User: Which surface does this antibody Fv cover on its target, a SnoaL-like domain-containing protein from Devosiaceae?

Target sequence: MTQLIDVVRAYFRGIEQGDLNAVLDCYWDDAVQIEWPNRLKAKGDRRGIAQLAADFGKGRALLSRQSYEVERFAETANYVVVEVLWRGSLAMPVGKLAAGNEMVAHSSIAFDFRDGRITSQRNYDCFEEF

Starting binder: VH: EVQLVQSGAEVKKPGESLRISCKGSGYTFTGYGITWVRQMPGKGLEWMGRIQPKVGLTNYSPSFQGHVTISADKSISTAYLQWSSLKASDTAMYYCARIEDPAQLGLLYWGQGTLVTVSS VL: DIQMTQSPSSLSASVGDRVTITCRASQSVSKYLNWYQQKPGKAPKLLIYAASSLQSGVPSRFSGSGSGTDFTLTISSLQPEDFATYYCQQSLTTELWTFGQGTKVEIK

Predicted complex (target, then binder):
């Protein structure tokens, strides 16, 4: 029996590998992803699955590599929240950071599930200065 | 109950087109990927490719890239495998299978197979 | 491209024998290795996922082990219904999956 944290880990692995199919496998088709306002996206963002898929390549253009380190999590029957350390190696300059430099975020990500797939996701991203 | 039901056996000639189907039932079709697997007579299993029905995204094995097309119609919960021009070497059993949850990555549910025979 | 090589290609064994089948990947696939059983005229049946996890409903005489490049399927005491062909399959990413060539287990 698959625990919900294992689906979250598969989601992060899909992103790290640039594997869009693996990422989409984690969601129902009616799922909504919310990125709350943050240093990289001042207005935040709200995306359904079609837009998330369409935008996937933009993240790859910005980053040559990225990683998620799950520092801790809490899981209930249909909910997971994770605290992660995110690191992205830049493919182009952003703010004070040059291409090749590392961008860092301390994030909390909340996921709601139905039958083992994500229906709602909310990202709280606290970027280190850049 | 989860079921994948494939279309019936086909007898074709080289150069003809063909589309075979795999209808899913007993689950939310767009929640799972579908893969196609070829088995030539007396030979092993070969992964051909997959489709993500949510957005129609496909991946193909290099051996099949450009030779087959994988598609899906989510309104009728059906995946397709299609050839524009069959070769005699396409004679095989073709299975569809559902890609389980992303943490498991196994193929638990399989269709019954579709035998395709291509001969002149 | 990740090649999966099974050994042996075939074997003959008696009921009650311990049977070991190996699978080697040309590069690390971590734990993302599945095992299937196939009987003539039937679709494959999932036995083991994630290298060592037993699929629900599969008898406990089946076990899987290994990580990285070297994997083993073991049948601790072969039963008459276990005469079949066995396949390993790597699932490291969703972009490219590969099956081993198969191992046919026959009754002696």
């Amino acid at each position: 029996m698959t625990q919900l944290i294992d689906v979250v880990r598969a989601y992060f692995r899909g992103i790290e590998q640039g594997d869009l199919n693996a990422v989409l496998d984690c969601y129902w088709d009616d799922a909504v992803q919310i990125e709350w306002p943050n240093r990289l996206k001042a207005k935040g963002d709200r995306r359904g699955i079609a837009q998330l898929a369409a935008d996937f390549g933009k993240g790859r253009a910005l980053l040559s590599r990225q990683s998620y380190e799950v520092e801790r999590f809490a899981e209930t029957a249909n909910y997971v929240v994770v605290e992660v350390l995110w690191r992205g190696s830049l493919a182009m300059p952003v703010g004070k950071l040059a291409a090749g430099n590392e961008m860092v975020a301390h994030s909390s990500i909340a996921f709601d599930f139905r039958d083992g797939r994500i229906t709602s996701q909310r990202n709280y991203d606290c970027f280190e200065e850049f | 109950e989860v079921q994948l039901v494939q279309s019936g056996a086909e007898v074709k000639k080289p150069g003809e087109s063909l589309r075979i189907s795999c209808k899913g039932s007993g689950y939310t079709f767009t929640g799972y990927g579908i893969t196609w697997v070829r088995q030539m007579p007396g030979k092993g299993l070969e992964w051909m490719g997959r489709i993500q029905p949510k957005v129609g995204l496909t991946n193909y094995s290099p051996s099949f890239q450009g030779h087959v097309t994988i598609s899906a119609d989510k309104s009728i919960s059906t995946a397709y495998l299609q050839w524009s021009s069959l070769k005699a070497s396409d004679t095989a059993m073709y299975y569809c299978a559902r890609i389980e949850d992303p943490a498991q990555l196994g193929l638990l549910y399989w269709g019954q197979g579709t035998l395709v025979t291509v001969s002149s | 491209d990740i090649q999966m090589t099974q050994s042996p290609s075939s074997l003959s064994a008696s009921v009650g024998d311990r049977v070991t089948i190996t699978c080697r990947a040309s590069q690390s696939v971590s734990k993302y290795l599945n095992w299937y059983q196939q009987k003539p005229g039937k679709a494959p049946k999932l036995l083991i996922y994630a290298a060592s996890s037993l699929q629900s409903g599969v008898p406990s005489r089946f076990s899987g082990s290994g990580s990285g490049t070297d994997f083993t399927l073991t049948i601790s005491s072969l039963q008459p219904e276990d005469f079949a062909t066995y396949y390993c399959q790597q699932s490291l990413t969703t972009e490219l999956w590969t099956f081993g060539q198969g191992t046919k287990v026959e009754i002696k």

Expert: It covers helices near the target's N-terminus, including Arg13, Asn21 and Asp25, the adjoining loop at Trp28 and Asp29, and Arg117 on a strand. Numbering is sequential along each chain, and binder residues are marked heavy or light. Every structure and outcome here is computed, and none is measured. The starting design is the reference until a variant surpasses it.

User: Round one puts methionine in place of heavy Pro53, which has no steady target contact, and proline in place of light Glu95, near the target's like-charged Asp19. Which binds more tightly, variant or reference?

Expert: The reference, by a wide predicted margin. The variant has no reliable pose. Heavy Pro53 may shape its loop, though either replacement could be responsible.

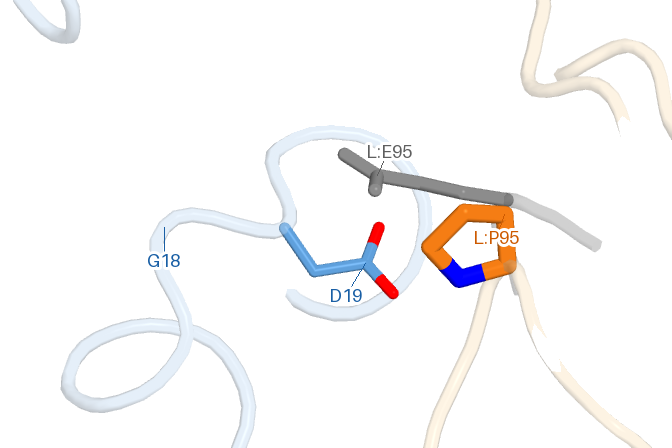
Proline in place of light Glu95 beside target Gly18 and Asp19, with the old side chain gray, the new one orange and the target blue. Dashes in these pictures mark polar contacts in a single prediction; some don't hold up in repeat predictions, and the text doesn't count them.

User: What's the verdict on lysine in place of heavy Ile51, which makes no lasting contact, again with proline in place of light Glu95?

Expert: Unfavourable, with far weaker predicted binding. Neither new residue holds the target, and light Thr94 stops packing against target Ala22. Lysine may disturb the antibody's own hydrophobic packing.

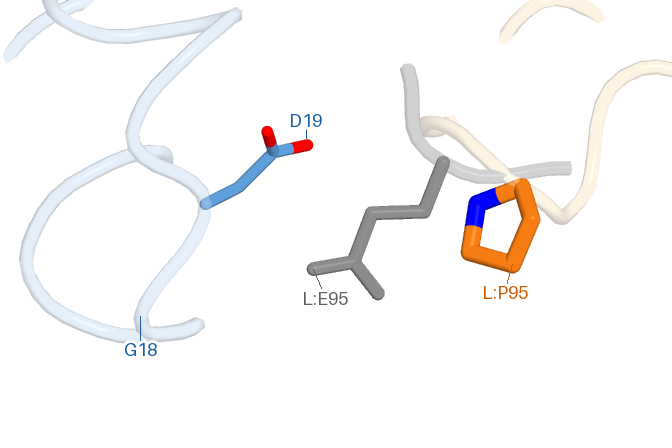
Proline in place of light Glu95 near target Gly18 and Asp19.

User: Does threonine in place of light Ser91, also without steady contact, plus proline in place of light Glu95 weaken or strengthen association?

Expert: It weakens it in the model. Neither newcomer engages the target. Heavy Gln104 gains a hydrogen bond to target Thr2, while light Thr94 loses its backbone bond to target Asp19, suggesting the light loop shifts.

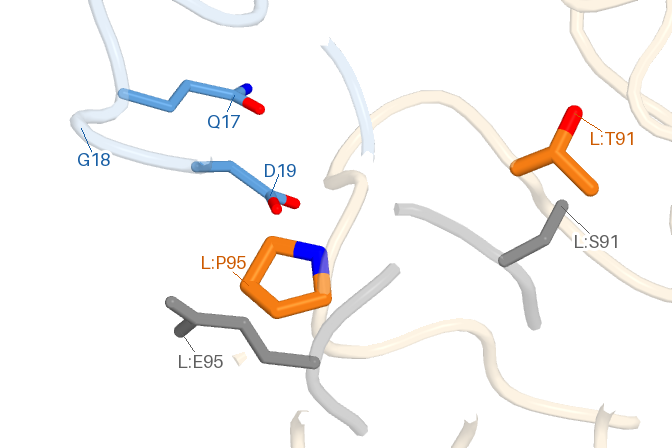
Threonine in place of light Ser91 and proline in place of light Glu95, with target Gln17, Gly18 and Asp19.

User: Heavy Pro102 packs against target Asp25, Cys26 and Arg117, and light Thr94 bonds to target Asp19 and rests on Ala22. With tryptophan in place of Pro102 and alanine in place of Thr94, which design binds more tightly?

Expert: The reference is predicted to be far tighter. The variant cannot be placed with confidence. Tryptophan probably overfills proline's niche, and alanine lacks threonine's hydrogen-bonding hydroxyl.

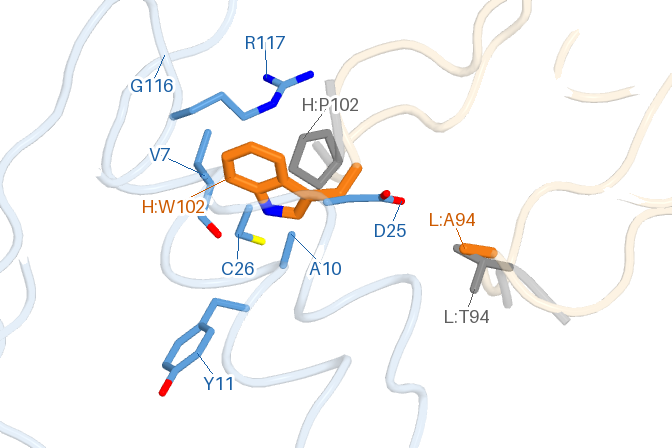
Tryptophan in place of heavy Pro102 and alanine in place of light Thr94, overlaid on the earlier pose with target Asp25, Cys26 and Arg117.

User: What's the verdict on tyrosine in place of heavy Gly31, whose backbone bonds to target Arg117, and phenylalanine in place of heavy Leu105, which has no regular contact?

Expert: Unfavourable: predicted binding falls sharply, and the pose is uncertain. Glycine's close approach may leave no room for a ring.

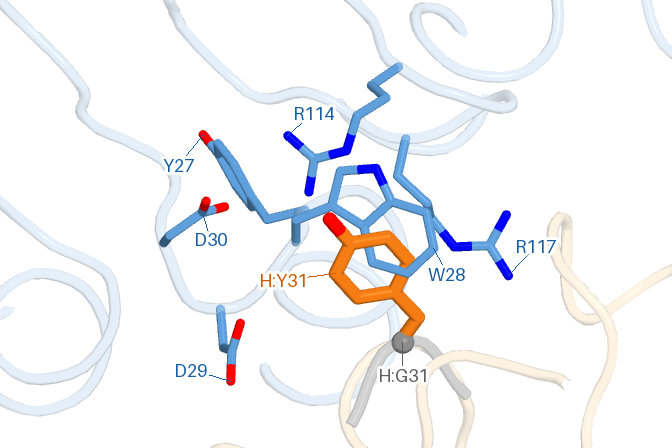
Tyrosine in place of heavy Gly31, overlaid on the earlier pose near target Trp28, Asp29 and Arg117.

User: Does valine in place of heavy Thr28, which lies against target Trp28, with phenylalanine in place of heavy Gly31 weaken or strengthen association?

Expert: It greatly weakens the computed association, leaving no dependable pose. Valine is about threonine's size, so crowding by the ring seems likelier, though that is not isolated.

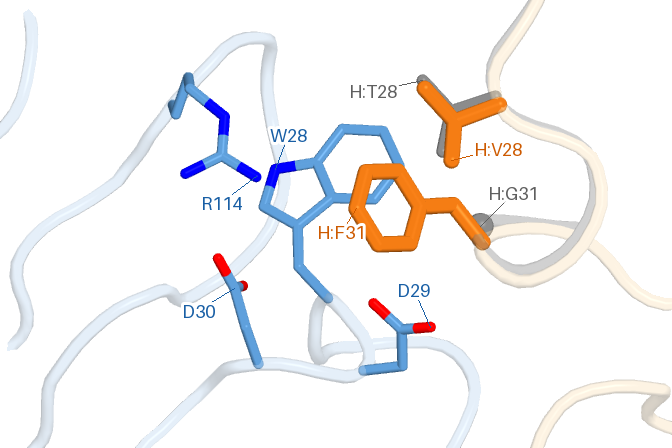
Valine in place of heavy Thr28 and phenylalanine in place of heavy Gly31, overlaid on the earlier pose near target Trp28 and Asp29.

User: Heavy Arg50 forms a salt bridge with target Asp25 and packs against Asn21, to which heavy Asn59 hydrogen-bonds. Given valine in place of Arg50 and lysine in place of Asn59, which design binds more tightly?

Expert: The reference, by far, in the prediction. No convincing pose emerges. Valine cannot pair with the acid, and the lysine apparently fails to substitute from its position.

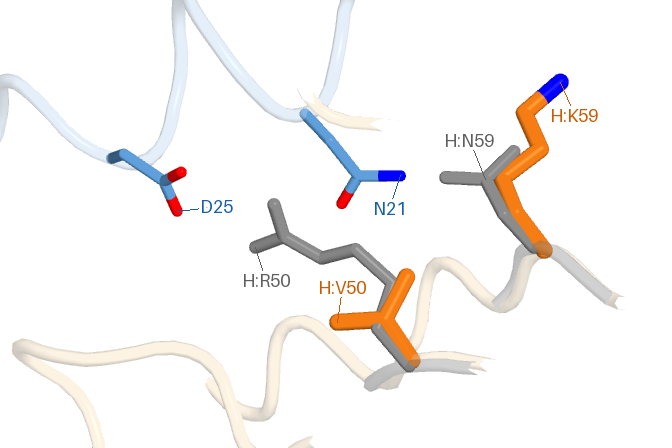
Valine in place of heavy Arg50 and lysine in place of heavy Asn59, overlaid on the earlier pose with target Asn21 and Asp25.

User: The next round has arginine in place of heavy Thr28, leucine in place of heavy Lys54, and tyrosine in place of light Leu92, which grazes target Gln17. Lys54 bonds to the backbone of target Leu24 and Tyr27 and packs against Trp28, Asp29 and Ile49. The verdict?

Expert: Unfavourable, with much weaker binding expected and no trustworthy pose. Leucine has no amine to donate to backbone carbonyls, one plausible cause among the three replacements.

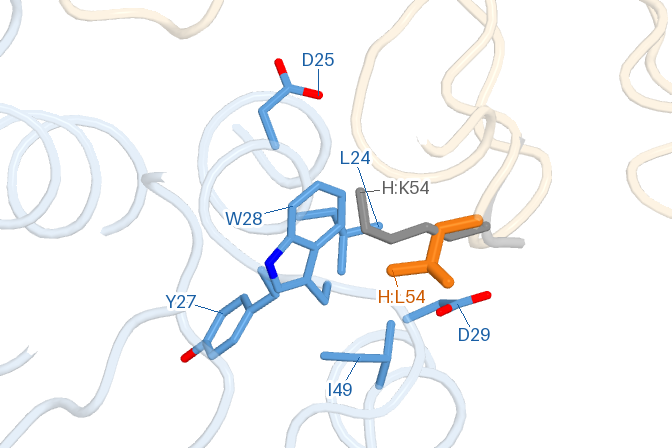
Leucine in place of heavy Lys54, overlaid on the earlier pose among target Leu24, Tyr27, Trp28 and Ile49.

User: Does histidine in place of heavy Gly31, by target Arg117, with asparagine in place of heavy Pro102, by target Cys26, weaken or strengthen association?

Expert: It is predicted to weaken it severely. The pose is unresolved. Histidine may crowd glycine's spot, while asparagine gives up proline's rigid, nonpolar ring.

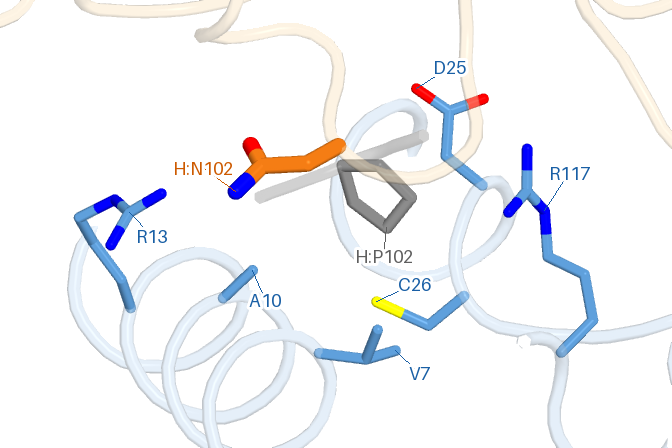
Asparagine in place of heavy Pro102, overlaid on the earlier pose with target Asp25, Cys26 and Arg117.

User: Consider arginine in place of heavy Lys54 and glutamate in place of heavy Asp101, which bonds to and packs against target Thr2. Which design binds more tightly?

Expert: The reference, by a large computed margin. The variant finds no clear pose. Both charges are preserved, so length and shape probably matter at one or both sites.

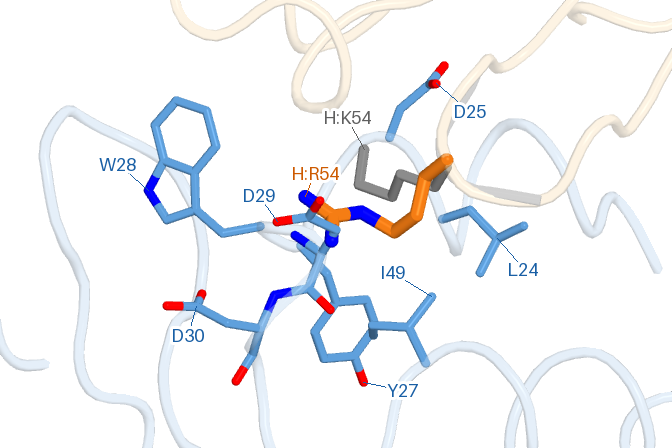
Arginine in place of heavy Lys54, overlaid on the earlier pose near target Leu24, Tyr27 and Asp29.

User: And the verdict on leucine in place of both heavy Lys54 and heavy Asp101?

Expert: Unfavourable, with far weaker modelled binding and no settled pose. Nonpolar side chains cannot reproduce the hydrogen bonds to the target's backbone and Thr2, which likely contributes.

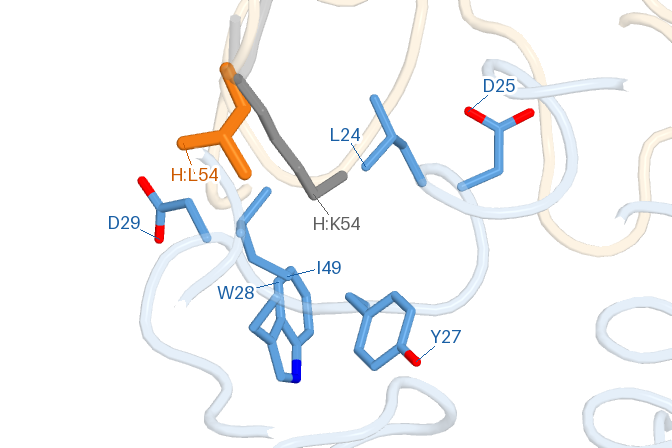
Leucine in place of heavy Lys54, overlaid on the earlier pose with target Leu24, Tyr27 and Trp28.

User: Heavy Thr58 makes no steady contact, and light Tyr49, in the framework, just brushes target Met1. Does alanine in place of Thr58 with isoleucine in place of Tyr49 weaken or strengthen association?

Expert: It strengthens the predicted association, and this variant becomes the reference. Neither new residue keeps a target contact, so the contacts don't explain the gain.

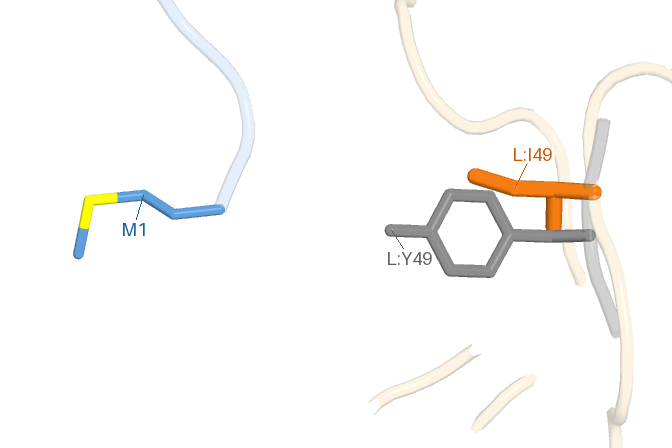
Isoleucine in place of light Tyr49 near target Met1.

User: Take leucine in place of heavy Glu100, which skims target Arg117, and glutamate in place of light Ser30, which has no lasting contact. Which design binds more tightly?

Expert: The variant is predicted to, and it takes over as the reference. Neither newcomer holds the target, but heavy Tyr32 gains a hydrogen bond to target Arg117, while heavy Arg50 stops packing against target Asn21. The benefit may be indirect.

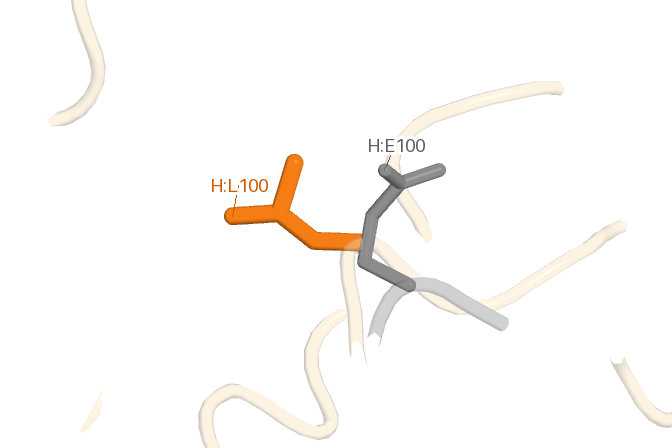
Leucine in place of heavy Glu100, with no target residue close enough to draw.

User: What's the verdict on proline in place of both heavy Ile99, which grazes target Asp25, and light Glu95, now packed against target Asp19?

Expert: Unfavourable, with much weaker predicted binding. Heavy Pro99 has no steady contact, and light Pro95 only brushes the aspartate. Heavy-chain packing on target Asn21 and Leu24 grows, but light Thr94 loses bonds to target Asp19 and Ala22, as heavy Gln104 does to target Thr2. Proline may distort the heavy loop.

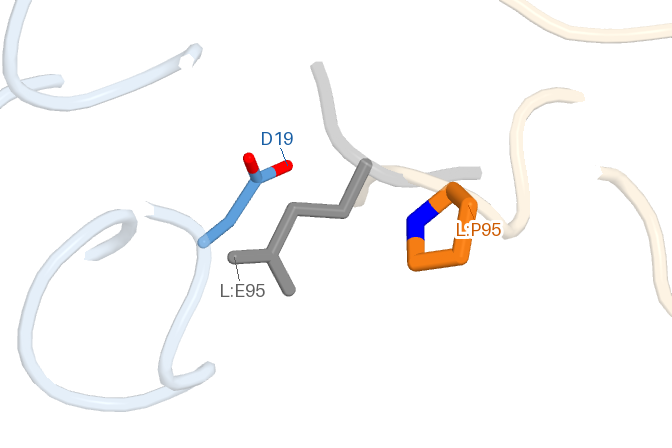
Proline in place of light Glu95 beside target Asp19, with the earlier binder overlaid on the new pose.

User: Now comes histidine in place of heavy Gln104, which bonds to target Thr2, proline in place of light Glu95, and glutamine in place of light Trp97, which has no steady contact. Does this weaken or strengthen association?

Expert: It strengthens it in the model, making this the reference. Light Pro95 packs against target Asp19 without charge repulsion, heavy His104 grazes target Thr2 and Asp6, and light Gln97 holds nothing. Heavy Gly33 gains a backbone bond to target Asp25, and packing on target Asn21 and Leu24 grows, though bonds to target Arg13, Asp19 and Arg117 go. The same proline appears in weaker variants, so its value probably depends on the accompanying replacements.

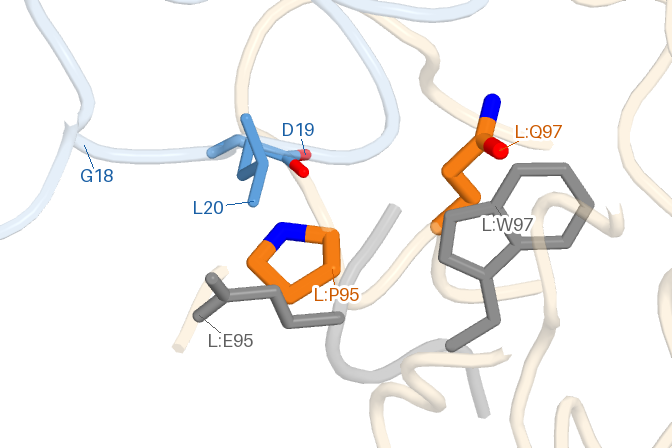
Proline in place of light Glu95 and glutamine in place of light Trp97, with target Gly18, Asp19 and Leu20.

User: Heavy Ala58 now brushes target Asn21, and heavy Leu100 brushes target Arg117. With histidine in place of Ala58 and phenylalanine in place of Leu100, which design binds more tightly?

Expert: The reference is expected to. The histidine only skims target Asn21, and the phenylalanine target Thr2. Other heavy residues gain contacts with Asn21, so the contacts leave the loss unexplained.

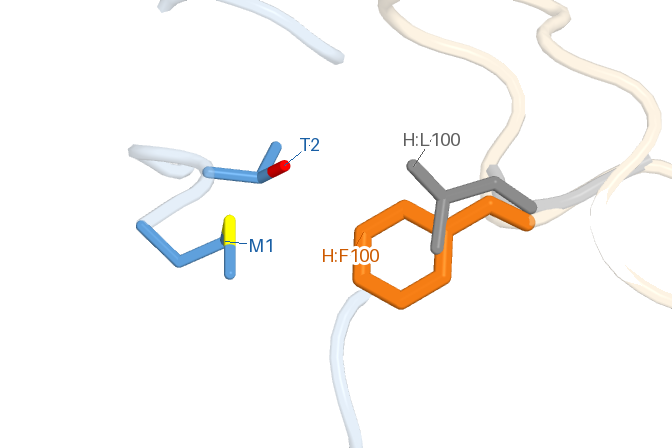
Phenylalanine in place of heavy Leu100 near target Met1 and Thr2.

User: What's the verdict on aspartate in place of heavy Thr28, arginine in place of heavy Asp101, and glutamine in place of heavy Ala103, which packs against target Asp6 and Val7 and bonds through its backbone to Arg13?

Expert: Unfavourable, with far weaker computed binding. Heavy Asp28 sits near the like-charged target Asp29, and heavy Arg101 hardly reaches target Thr2. Heavy Gln103 bonds to that threonine and keeps its packing but loses the Arg13 bond. Heavy Lys54 also nears target Arg117, so repulsion and lost bonds may both contribute.

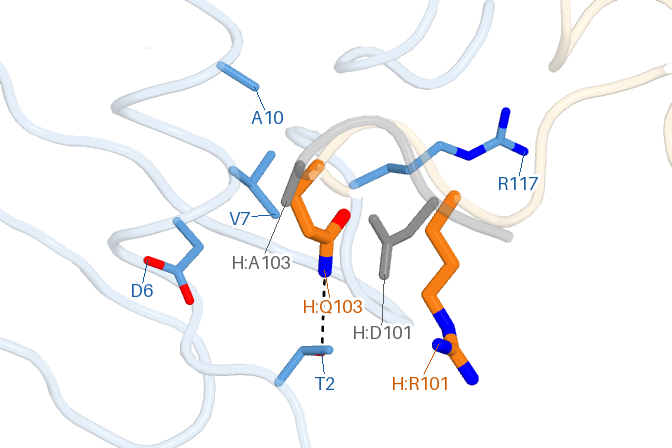
Arginine in place of heavy Asp101 and glutamine in place of heavy Ala103, with target Thr2, Asp6 and Val7.

User: Which design is best overall, and what does this target want?

Expert: The best carries heavy Ala58, Leu100 and His104 with light Glu30, Ile49, Pro95 and Gln97. It has a confident pose and is predicted to bind far better than the start.

Its sequence: VH: EVQLVQSGAEVKKPGESLRISCKGSGYTFTGYGITWVRQMPGKGLEWMGRIQPKVGLANYSPSFQGHVTISADKSISTAYLQWSSLKASDTAMYYCARILDPAHLGLLYWGQGTLVTVSS VL: DIQMTQSPSSLSASVGDRVTITCRASQSVEKYLNWYQQKPGKAPKLLIIAASSLQSGVPSRFSGSGSGTDFTLTISSLQPEDFATYYCQQSLTTPLQTFGQGTKVEIK

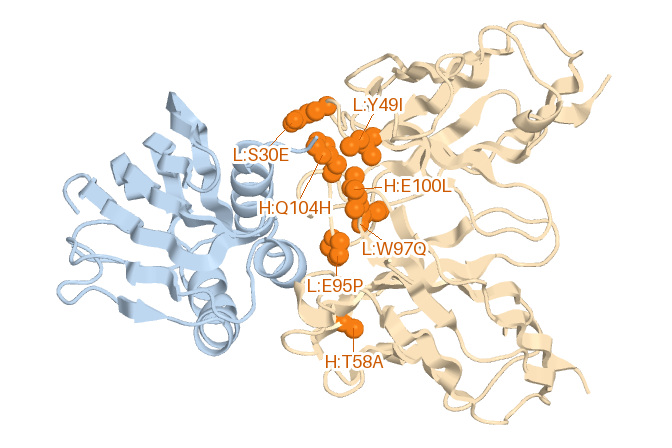
The final complex, with the target pale blue, the binder pale orange and side chains that differ from the start as orange spheres.

The predictions favor keeping a polar core: positive heavy Arg50 and hydrogen-bonding heavy Gln52 at target Asp25, heavy Asn59 at target Asn21, the slender amine of heavy Lys54 at the backbone of target Leu24 and Tyr27, and short heavy Asp101 at target Thr2. They favor compact heavy Pro102 and Ala103 against the target's helices and heavy Thr28 against target Trp28. Light Tyr32 covers target Arg13, while light Thr94 and, in the right company, uncharged light Pro95 meet target Asp19.

They disfavor rings at heavy Gly31, an acid beside target Asp29, and even charge-preserving changes to the heavy Lys54 and Asp101 pair. The predicted gains come from the margins of the interface, and since replacements always come in groups, none earns credit or blame alone.